# Tuning a minibinder against bacterial RnfH

The target was RnfH, a small bacterial protein. The binding site ran across its strands and neighbouring loops and onto an arginine- and lysine-rich helix.

Target sequence: MISIIIAYSTPEKQVEIPLTVEESCTLVVAVKRSGILQQFPEINLSQAIVGIHNKRTALDAGLRDGDRIEIYRPLTMDPKQARLLRAKRGKIRRMVRGEAG

Starting minibinder, 77 residues: GGPENLPVELSEEDIKSILKGNIPNLVVERLVKIDGDNRELVFRDTNTGRTYSITIPKEISALELNIEIQMAWFRPQ

In silico complex, binder last:
């Protein structure tokens, strides 16, 4: 048996859930068993980015005693911000005339 | 591939905008050039008063920046 922590934070709330699991337990199984997905239904684990010890980690990864599994909130960008990022890499569109867009 | 995955040189203003839309309690204090390849990003959690410092590459995607910030922010004390 190993002791681990599942962590998730929002601007309003920080949650840590301690678990004791078998040594063969994977990250995804531990997260599902913790109850954190019921507590935070906005988490889509199949598309989530997770980490252990400052490293992105696969959902099927094995765990070690003392691991702290961190579930990160997804990035949201508005359309204007997305266009500005595209422009930094190259020309996205021409703005030379008053054509309706 | 969307624009969130494109590594680019993000300005301090770009990073402020990303945090405002995603983790608004985290505010940028400064973005400082360390060397030709790396920057130091300093941010503060206005809810706790804690200050964080991370090293990021000169070019980084918005997606990866969001993850790096959260990795530092999640660290227990």
């Amino acid at each position: 048996m190993i002791s681990i922590i599942i962590a998730y934070s929002t601007p309003e709330k920080q949650v840590e859930i301690p678990l004791t699991v078998e040594e063969s337990c994977t990250l995804v199984v531990a997260v599902k068993r913790s109850g954190i997905l019921q507590q935070f239904p906005e988490i889509n684990l199949s598309q989530a980015i997770v980490g252990i010890h400052n490293k992105r980690t696969a959902l099927d990864a094995g765990l070690r005693d003392g691991d702290r599994i961190e579930i990160y909130r997804p990035l949201t960008m508005d359309p204007k911000q997305a266009r500005l990022l595209r422009a930094k890499r190259g020309k996205i569109r021409r703005m030379v005339r008053g054509e309706a867009g | 591939g969307g624009p969130e995955n494109l590594p680019v040189e993000l300005s301090e203003e770009d990073i402020k905008s990303i945090l405002k839309g995603n983790i608004p309690n985290l505010v940028v204090e400064r973005l400082v050039k360390i060397d030709g390849d790396n920057r130091e990003l300093v941010f503060r959690d206005t809810n706790t008063g804690r200050t964080y410092s991370i090293t990021i590459p000169k070019e980084i995607s918005a997606l990866e920046l969001n993850i790096e910030i959260q990795m530092a922010w999640f660290r227990p004390q």

The binder's helix 2 lay against target Ile49, Tyr72 and nearby strand residues, while helix 1 and the N-terminal loop met the target stretch from Gln81 to Arg89. All structures and outcomes here came from computational prediction, and no binding was measured.

Each mutant was built on the best design so far, called the reference, and compared with it. Mutations always refer to the binder.

## Helix 2 and the flanking loops

If I had to sum up the prediction for p.Asn66Phe in a word, it'd be better. In helix 2, Asn66 had hydrogen-bonded to the backbone of target Arg73 and touched Leu75. Phenylalanine gave up that bond but lay against target Arg73, Pro74 and Leu75, probably a better match for their nonpolar carbons. Binder Asn22 also gained a hydrogen bond to target Thr76. This mutant became the reference.

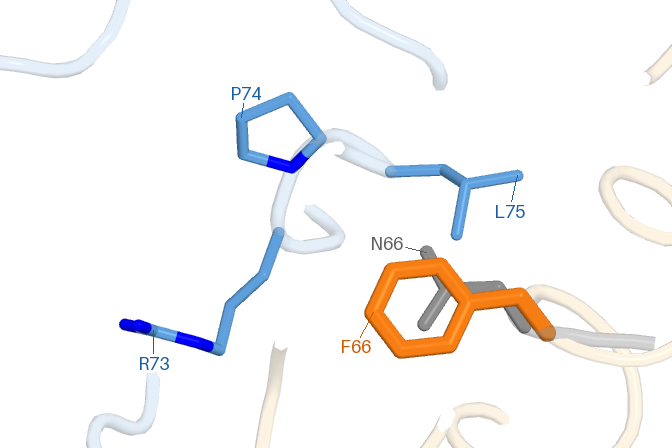
p.Asn66Phe beside target Arg73, Pro74 and Leu75, with the old side chain gray, the new one orange and target residues blue. These views use one predicted model apiece and draw its polar contacts as dashes; the text follows the consensus of the predictions, so the two can differ.

For p.Arg75Asn, the model expected binding to fall. Just past helix 2, the arginine had only grazed target Asn54, Arg68 and Glu70, whereas asparagine hydrogen-bonded to Asn54 and Glu70. However, the backbone bond from binder Phe74 to target Arg68 disappeared, as did the newly gained bond to Thr76. The added polar contacts apparently did not repay those losses.

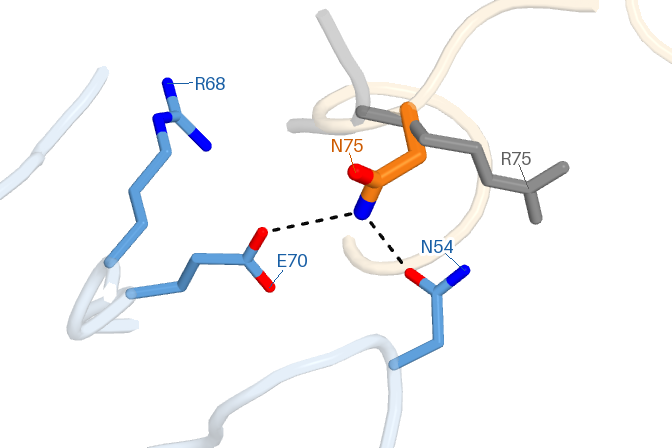
p.Arg75Asn with target Asn54, Arg68 and Glu70.

With p.Val8Leu, p.Glu9Gln and p.Ile23Arg together, binding was expected to decrease sharply relative to the reference. Of these loop residues, Leu8 added contact with target Leu85, but Gln9 lost the backbone hydrogen bond to Lys88. Arg23 bonded to target Ser9 while bringing its positive charge close to Arg73. Repulsion was a plausible culprit, though it was never tested separately.

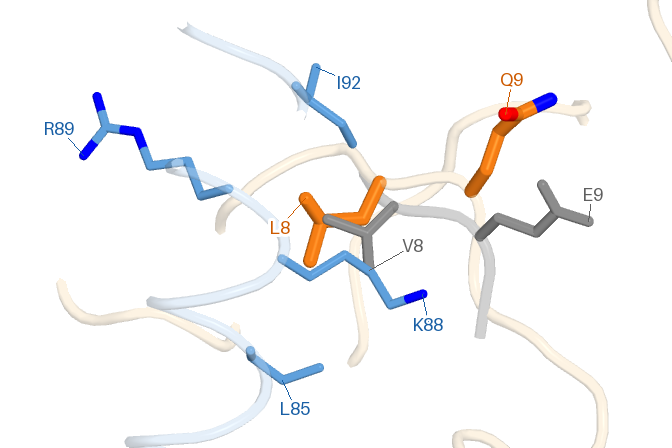
p.Val8Leu and p.Glu9Gln with target Leu85, Lys88, Arg89 and Ile92.

## The body of helix 2

p.Phe66Val, p.Ile67Glu and p.Trp73Ser: a much worse binder, by prediction. The model could not place this mutant reliably, leaving only the old contacts to interpret. Phe66 had covered the target's Arg73 to Leu75 stretch, Ile67 had met Ile49, Arg56 and Tyr72, and Trp73 had rested on Ser9 and Thr10. Shrinking two side chains and charging another probably removed too much hydrophobic surface.

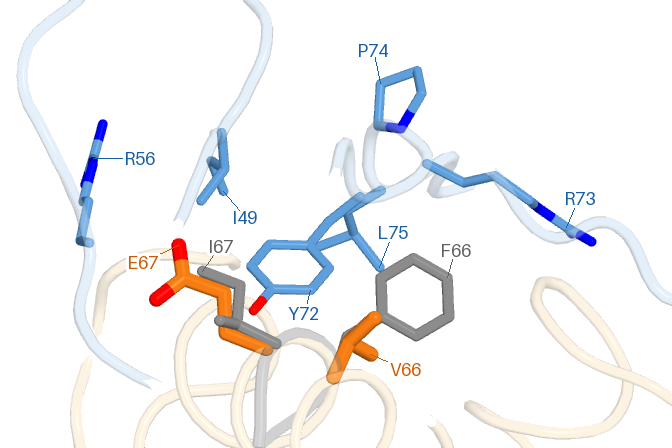
p.Ile67Glu and p.Phe66Val with target Ile49, Arg56 and Tyr72 to Leu75.

The p.Met71Pro mutant's predicted binding fell far short of the reference, and no dependable complex emerged. Methionine had reached across target Asn54, Lys55, Arg56 and Tyr72. Proline lacks both that reach and the amide hydrogen needed inside a helix, so it may have distorted helix 2 as well.

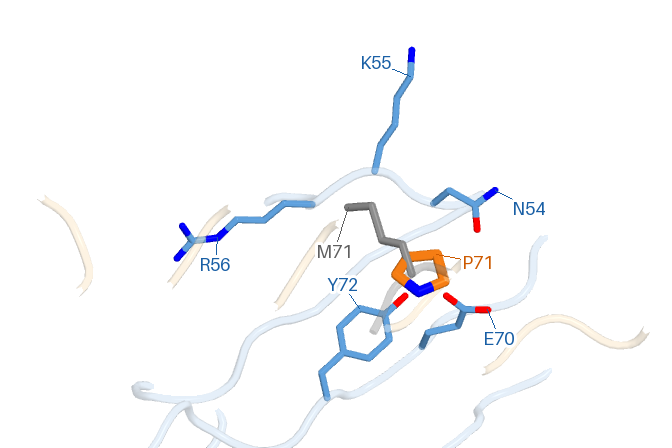
p.Met71Pro with target Asn54, Lys55, Arg56, Glu70 and Tyr72.

Owing to p.Asp14Glu and p.Met71Pro, the modelled complex weakened greatly, again with no clear binding orientation. Asp14, in helix 1, had formed a salt bridge with target Lys88, and glutamate retained the necessary charge. Since the proline alone had already caused a large drop, this said little about position 14.

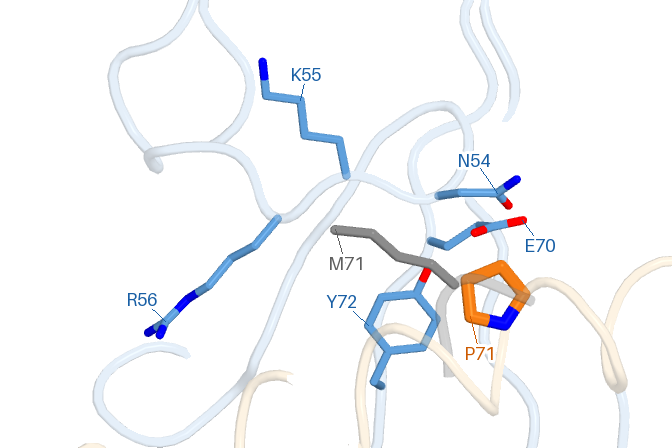
p.Met71Pro, from the double mutant, with target Asn54, Lys55, Arg56, Glu70 and Tyr72.

## The Pro24 loop, helix 1 and position 64

My short summary of the prediction for p.Pro24Leu, p.Glu64Asp and p.Met71Ser would be much worse. Leu24 lay against target Pro11 and Glu12, where proline had just brushed Pro11. Asp64 preserved the salt bridge to target Arg56. Ser71 still touched target Asn54 and bonded to Glu70, but gave up methionine's contacts with Lys55, Arg56 and Tyr72. This mutant alone could not apportion the blame.

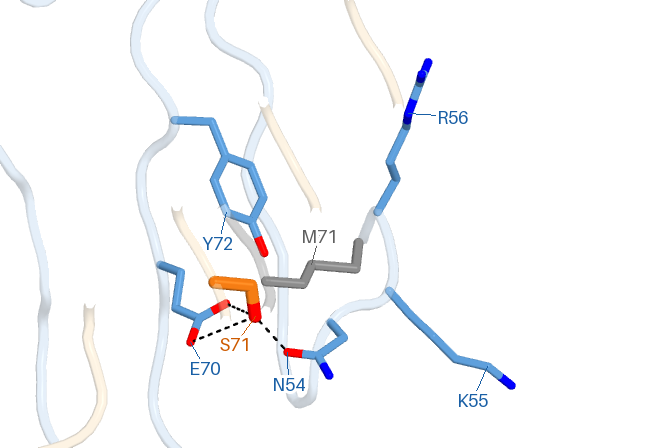
p.Met71Ser with target Asn54, Lys55, Arg56, Glu70 and Tyr72.

For p.Pro24Leu by itself, the model expected binding to fall steeply, so this mutation could have accounted for the previous drop. Leucine again touched target Pro11 and Glu12 and made a backbone-to-backbone hydrogen bond with Pro11. Meanwhile, binder Asn22 lost its contact with target Leu75 and a bond to Thr76, and binder Ile23 left Arg73. My inference was that proline's rigidity mattered for the loop's shape.

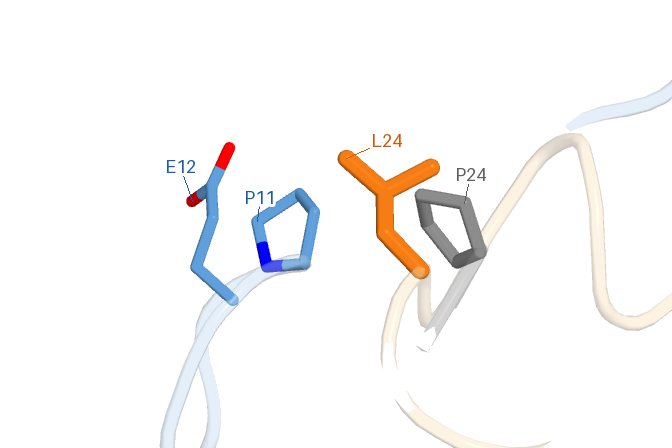
p.Pro24Leu with target Pro11 and Glu12.

Once p.Ser17Pro and p.Glu64Met were introduced, binding was expected to decrease relative to the reference. In helix 1, Pro17 kept a backbone hydrogen bond to target Gln81 but lost the one from serine's side chain. Met64 made no lasting contact, forfeiting the salt bridge to target Arg56, and binder Pro76 slipped off Arg68. Either the missing charge or a strained helix could have been responsible.

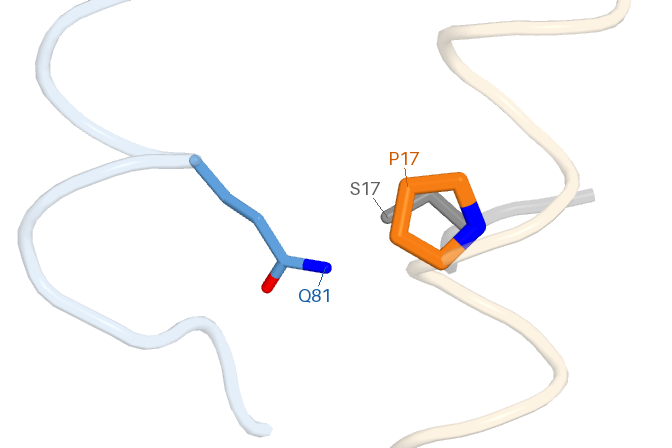
p.Ser17Pro with target Gln81.

## The far end of helix 2

p.Gln70Leu with p.Phe74Leu: predicted to be a far worse binder, with no trustworthy placement. Binder Gln70 had rested on target Tyr72 and Arg73 and hydrogen-bonded to the Arg73 backbone, which a leucine side chain cannot do. Binder Phe74 had spanned target Tyr8, Ser9 and Glu70 to Tyr72, a strand surface that the shorter leucine may have covered poorly.

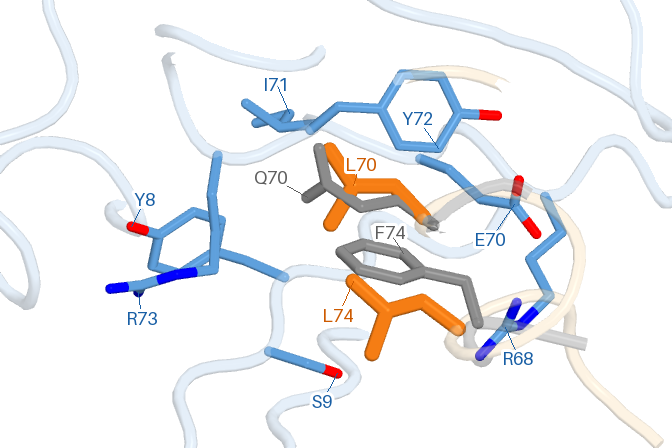
p.Phe74Leu and p.Gln70Leu laid onto the earlier design's pose, with target Tyr8, Ser9, Arg68 and Glu70 to Arg73.

The mutant carrying p.Leu6Val, p.Gln70His and p.Phe74Leu badly underperformed the reference in predicted binding, and its position was also uncertain. Leu6, in the N-terminal loop, had leaned on target Arg89. Histidine can donate a hydrogen bond, but perhaps not with the geometry of binder Gln70. With Leu74 present again, the effects could not be separated.

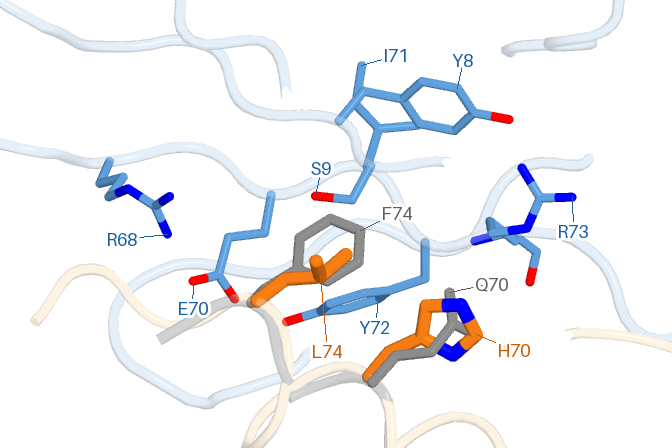
p.Phe74Leu and p.Gln70His laid onto the earlier design's pose, with target Tyr8, Ser9, Arg68 and Glu70 to Arg73.

With p.Ser11Tyr, p.Gln70Met and p.Arg75Leu, the predicted complex weakened severely and had no well-defined arrangement. The binder's loop residues Ser11 and Arg75 had made only glancing contacts, the former with target Lys88. Methionine offered glutamine's length without its amide. Binder Phe74 was intact this time, which strengthened the suspicion that Gln70 mattered, without proving it.

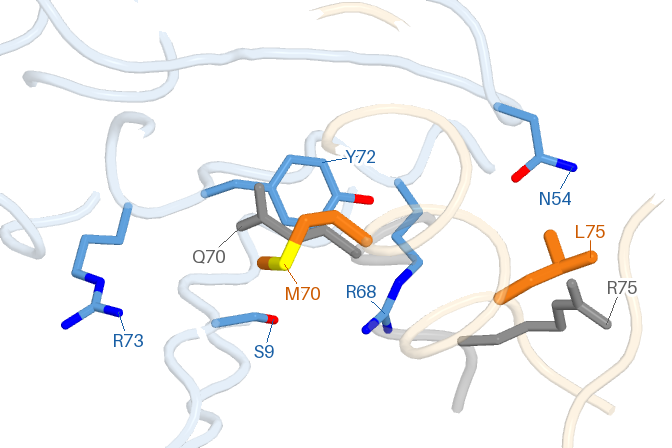
p.Gln70Met and p.Arg75Leu with target Ser9, Asn54, Arg68, Tyr72 and Arg73.

## Across the target's strands and rim

Asked to sum up the prediction for p.Glu64Trp, I'd say much worse. Glutamate, in helix 2, had paired with target Arg56, and tryptophan merely lay against it. Binder Met71 also lost contact with target Lys55, and Asn22 lost a bond to Thr76. As with Met64, the salt bridge was gone, suggesting that nonpolar bulk was a poor substitute for charge here.

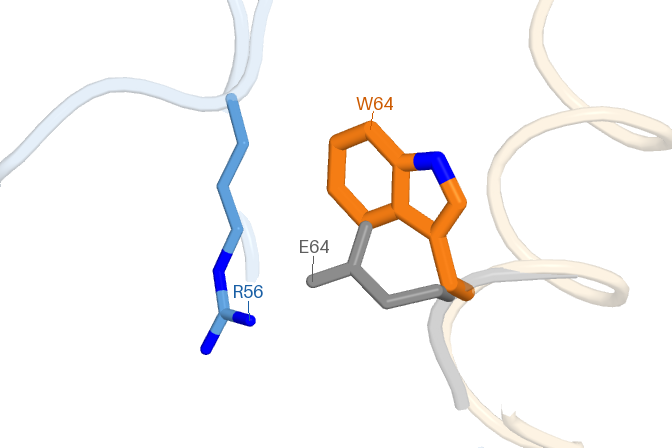
p.Glu64Trp with target Arg56.

For p.Asn25Gln with p.Phe74Met, the model expected binding to rise. The longer Gln25 kept its loop's contact with target Pro11 and added a hydrogen bond to that residue's backbone. Met74 traded target Ile71 for Ala7 while holding the other strand contacts and the backbone bond to Arg68, perhaps because it could flex to fit. Binder Asn22 lost the same contacts as in the Leu24 mutants, so those losses were not decisive by themselves. Both mutations entered the reference, with neither earning sole credit.

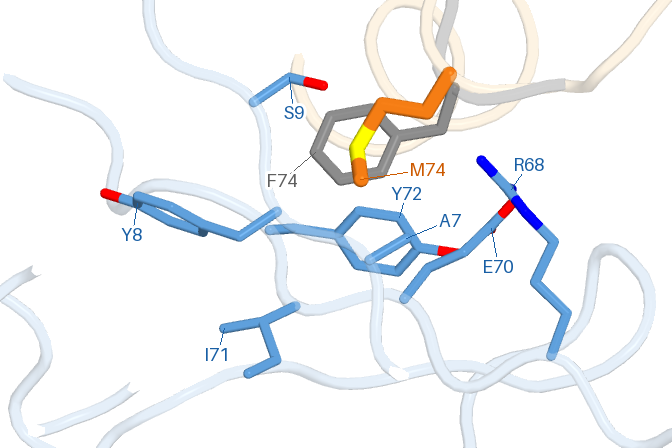
p.Phe74Met with target Ala7 to Ser9, Arg68 and Glu70 to Tyr72.

Once p.Ser17Gly, p.Glu59Lys and p.Ile67Leu were added, binding was expected to increase over the reference. Gly17 lost serine's bond to target Gln81, and loop position 59 made no lasting contact either way. Leu67 stayed on target Ile49 and Tyr72 but left Arg56. Elsewhere, backbone hydrogen bonds formed from binder Glu9 to target Lys88 and from Asp14 to Gln81. The contacts did not clearly explain the gain, although leucine does generally suit helices. All three mutations were carried forward.

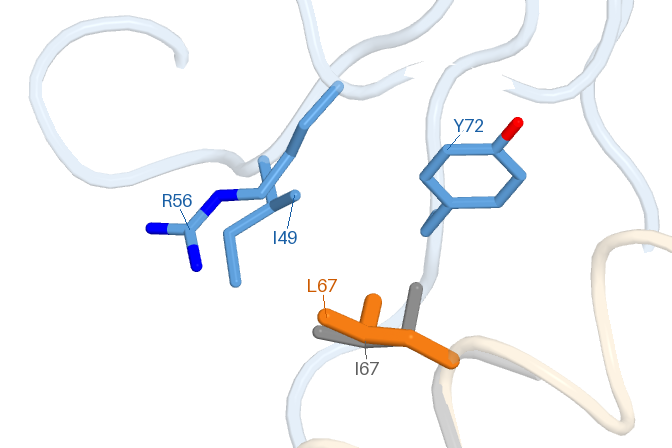
p.Ile67Leu with target Ile49, Arg56 and Tyr72.

p.Leu6Gln plus p.Ile23Val: a worse binder, according to the model. Gln6 still leaned on target Arg89, and Val23, like isoleucine, only skimmed Pro11 and Arg73. Such similar contacts left the drop unexplained. Both loop positions became less hydrophobic, which might have loosened the binder's own packing.

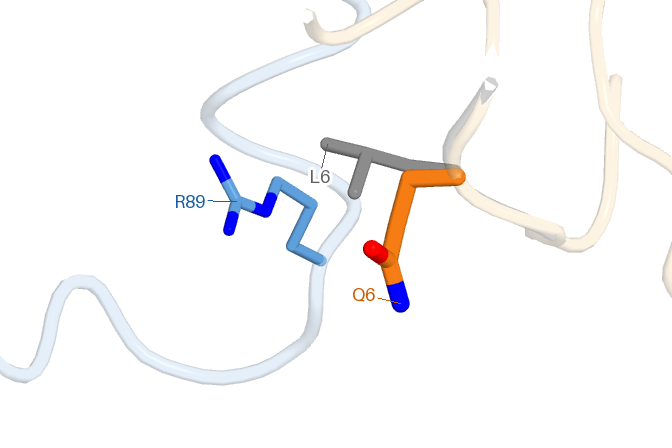
p.Leu6Gln with target Arg89.

The mutant with p.Gln70Trp, p.Trp73Leu and p.Pro76Trp trailed the reference by a wide margin in predicted binding, and could not be positioned with confidence. Binder Gln70 had bonded to the target's Arg73 backbone, Trp73 had covered Ser9, and Pro76 had touched Arg68. The new tryptophans may have crowded the interface, while leucine offered less surface at position 73.

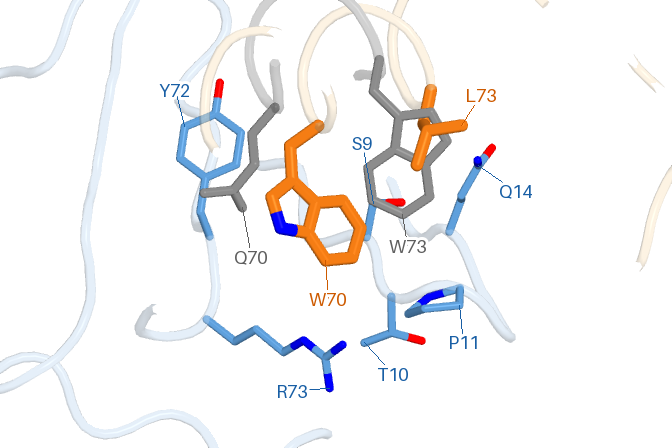
p.Gln70Trp and p.Trp73Leu with target Ser9 to Pro11, Gln14, Tyr72 and Arg73.

Owing to p.Phe66Asn and p.Met74Phe, which restored two starting residues, the modelled complex weakened greatly. Asn66 regained its bond to the target's Arg73 backbone but lost contact with Pro74. Binder Phe74 touched only target Ser9 and Tyr72, without the backbone bond to Arg68, and binder Gln25 lost its bond to Pro11. This fitted the earlier preference for Phe66, though the two reversions were not separated.

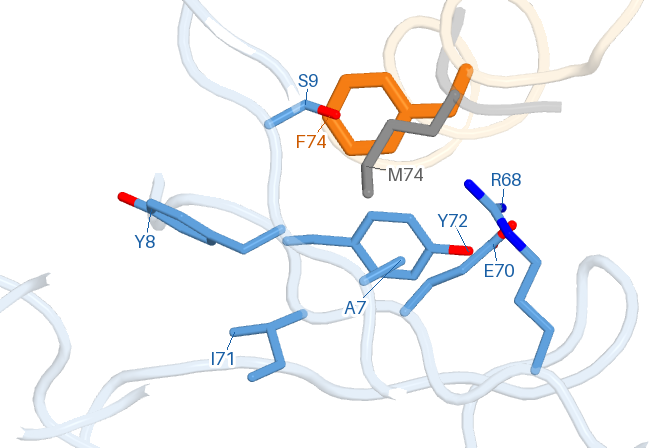
p.Met74Phe with target Ala7 to Ser9, Arg68 and Glu70 to Tyr72.

## What RnfH wanted from a binder

The best design carried p.Ser17Gly, p.Asn25Gln, p.Glu59Lys, p.Asn66Phe, p.Ile67Leu and p.Phe74Met. It was predicted to bind far better than the starting design, with a confidently modelled interface.

Final sequence: GGPENLPVELSEEDIKGILKGNIPQLVVERLVKIDGDNRELVFRDTNTGRTYSITIPKKISALELFLEIQMAWMRPQ

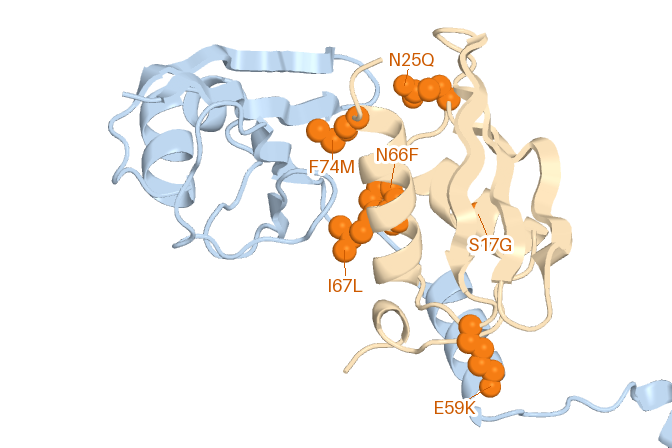
The whole final complex, with the target pale blue, the binder pale orange and side chains that differ from the start as orange spheres.

The predictions favored a largely hydrophobic face on binder helix 2: Phe66 on target Pro74 and Leu75, Leu67 on Ile49 and Tyr72, Met71 on Asn54 and Tyr72, Trp73 on Ser9, and Met74 across the strands. Of these, only Phe66 was shown to help on its own.

They also favored well-placed polar groups. Binder Gln70 bonded to the target's Arg73 backbone, and every mutant replacing it fared far worse, though always alongside other mutations. Gln25 reached the backbone of target Pro11, and Asp14 paired with Lys88. An acidic residue seemed preferable at binder position 64, near target Arg56, and a rigid proline at 24.

The predictions argued against proline at binder position 71, leucine at 24, asparagine at 75, tryptophan at 64 and, less certainly, a positive charge beside target Arg73. Extra contacts at a mutated position did not reliably help, so each gain needed weighing against the rest of the interface.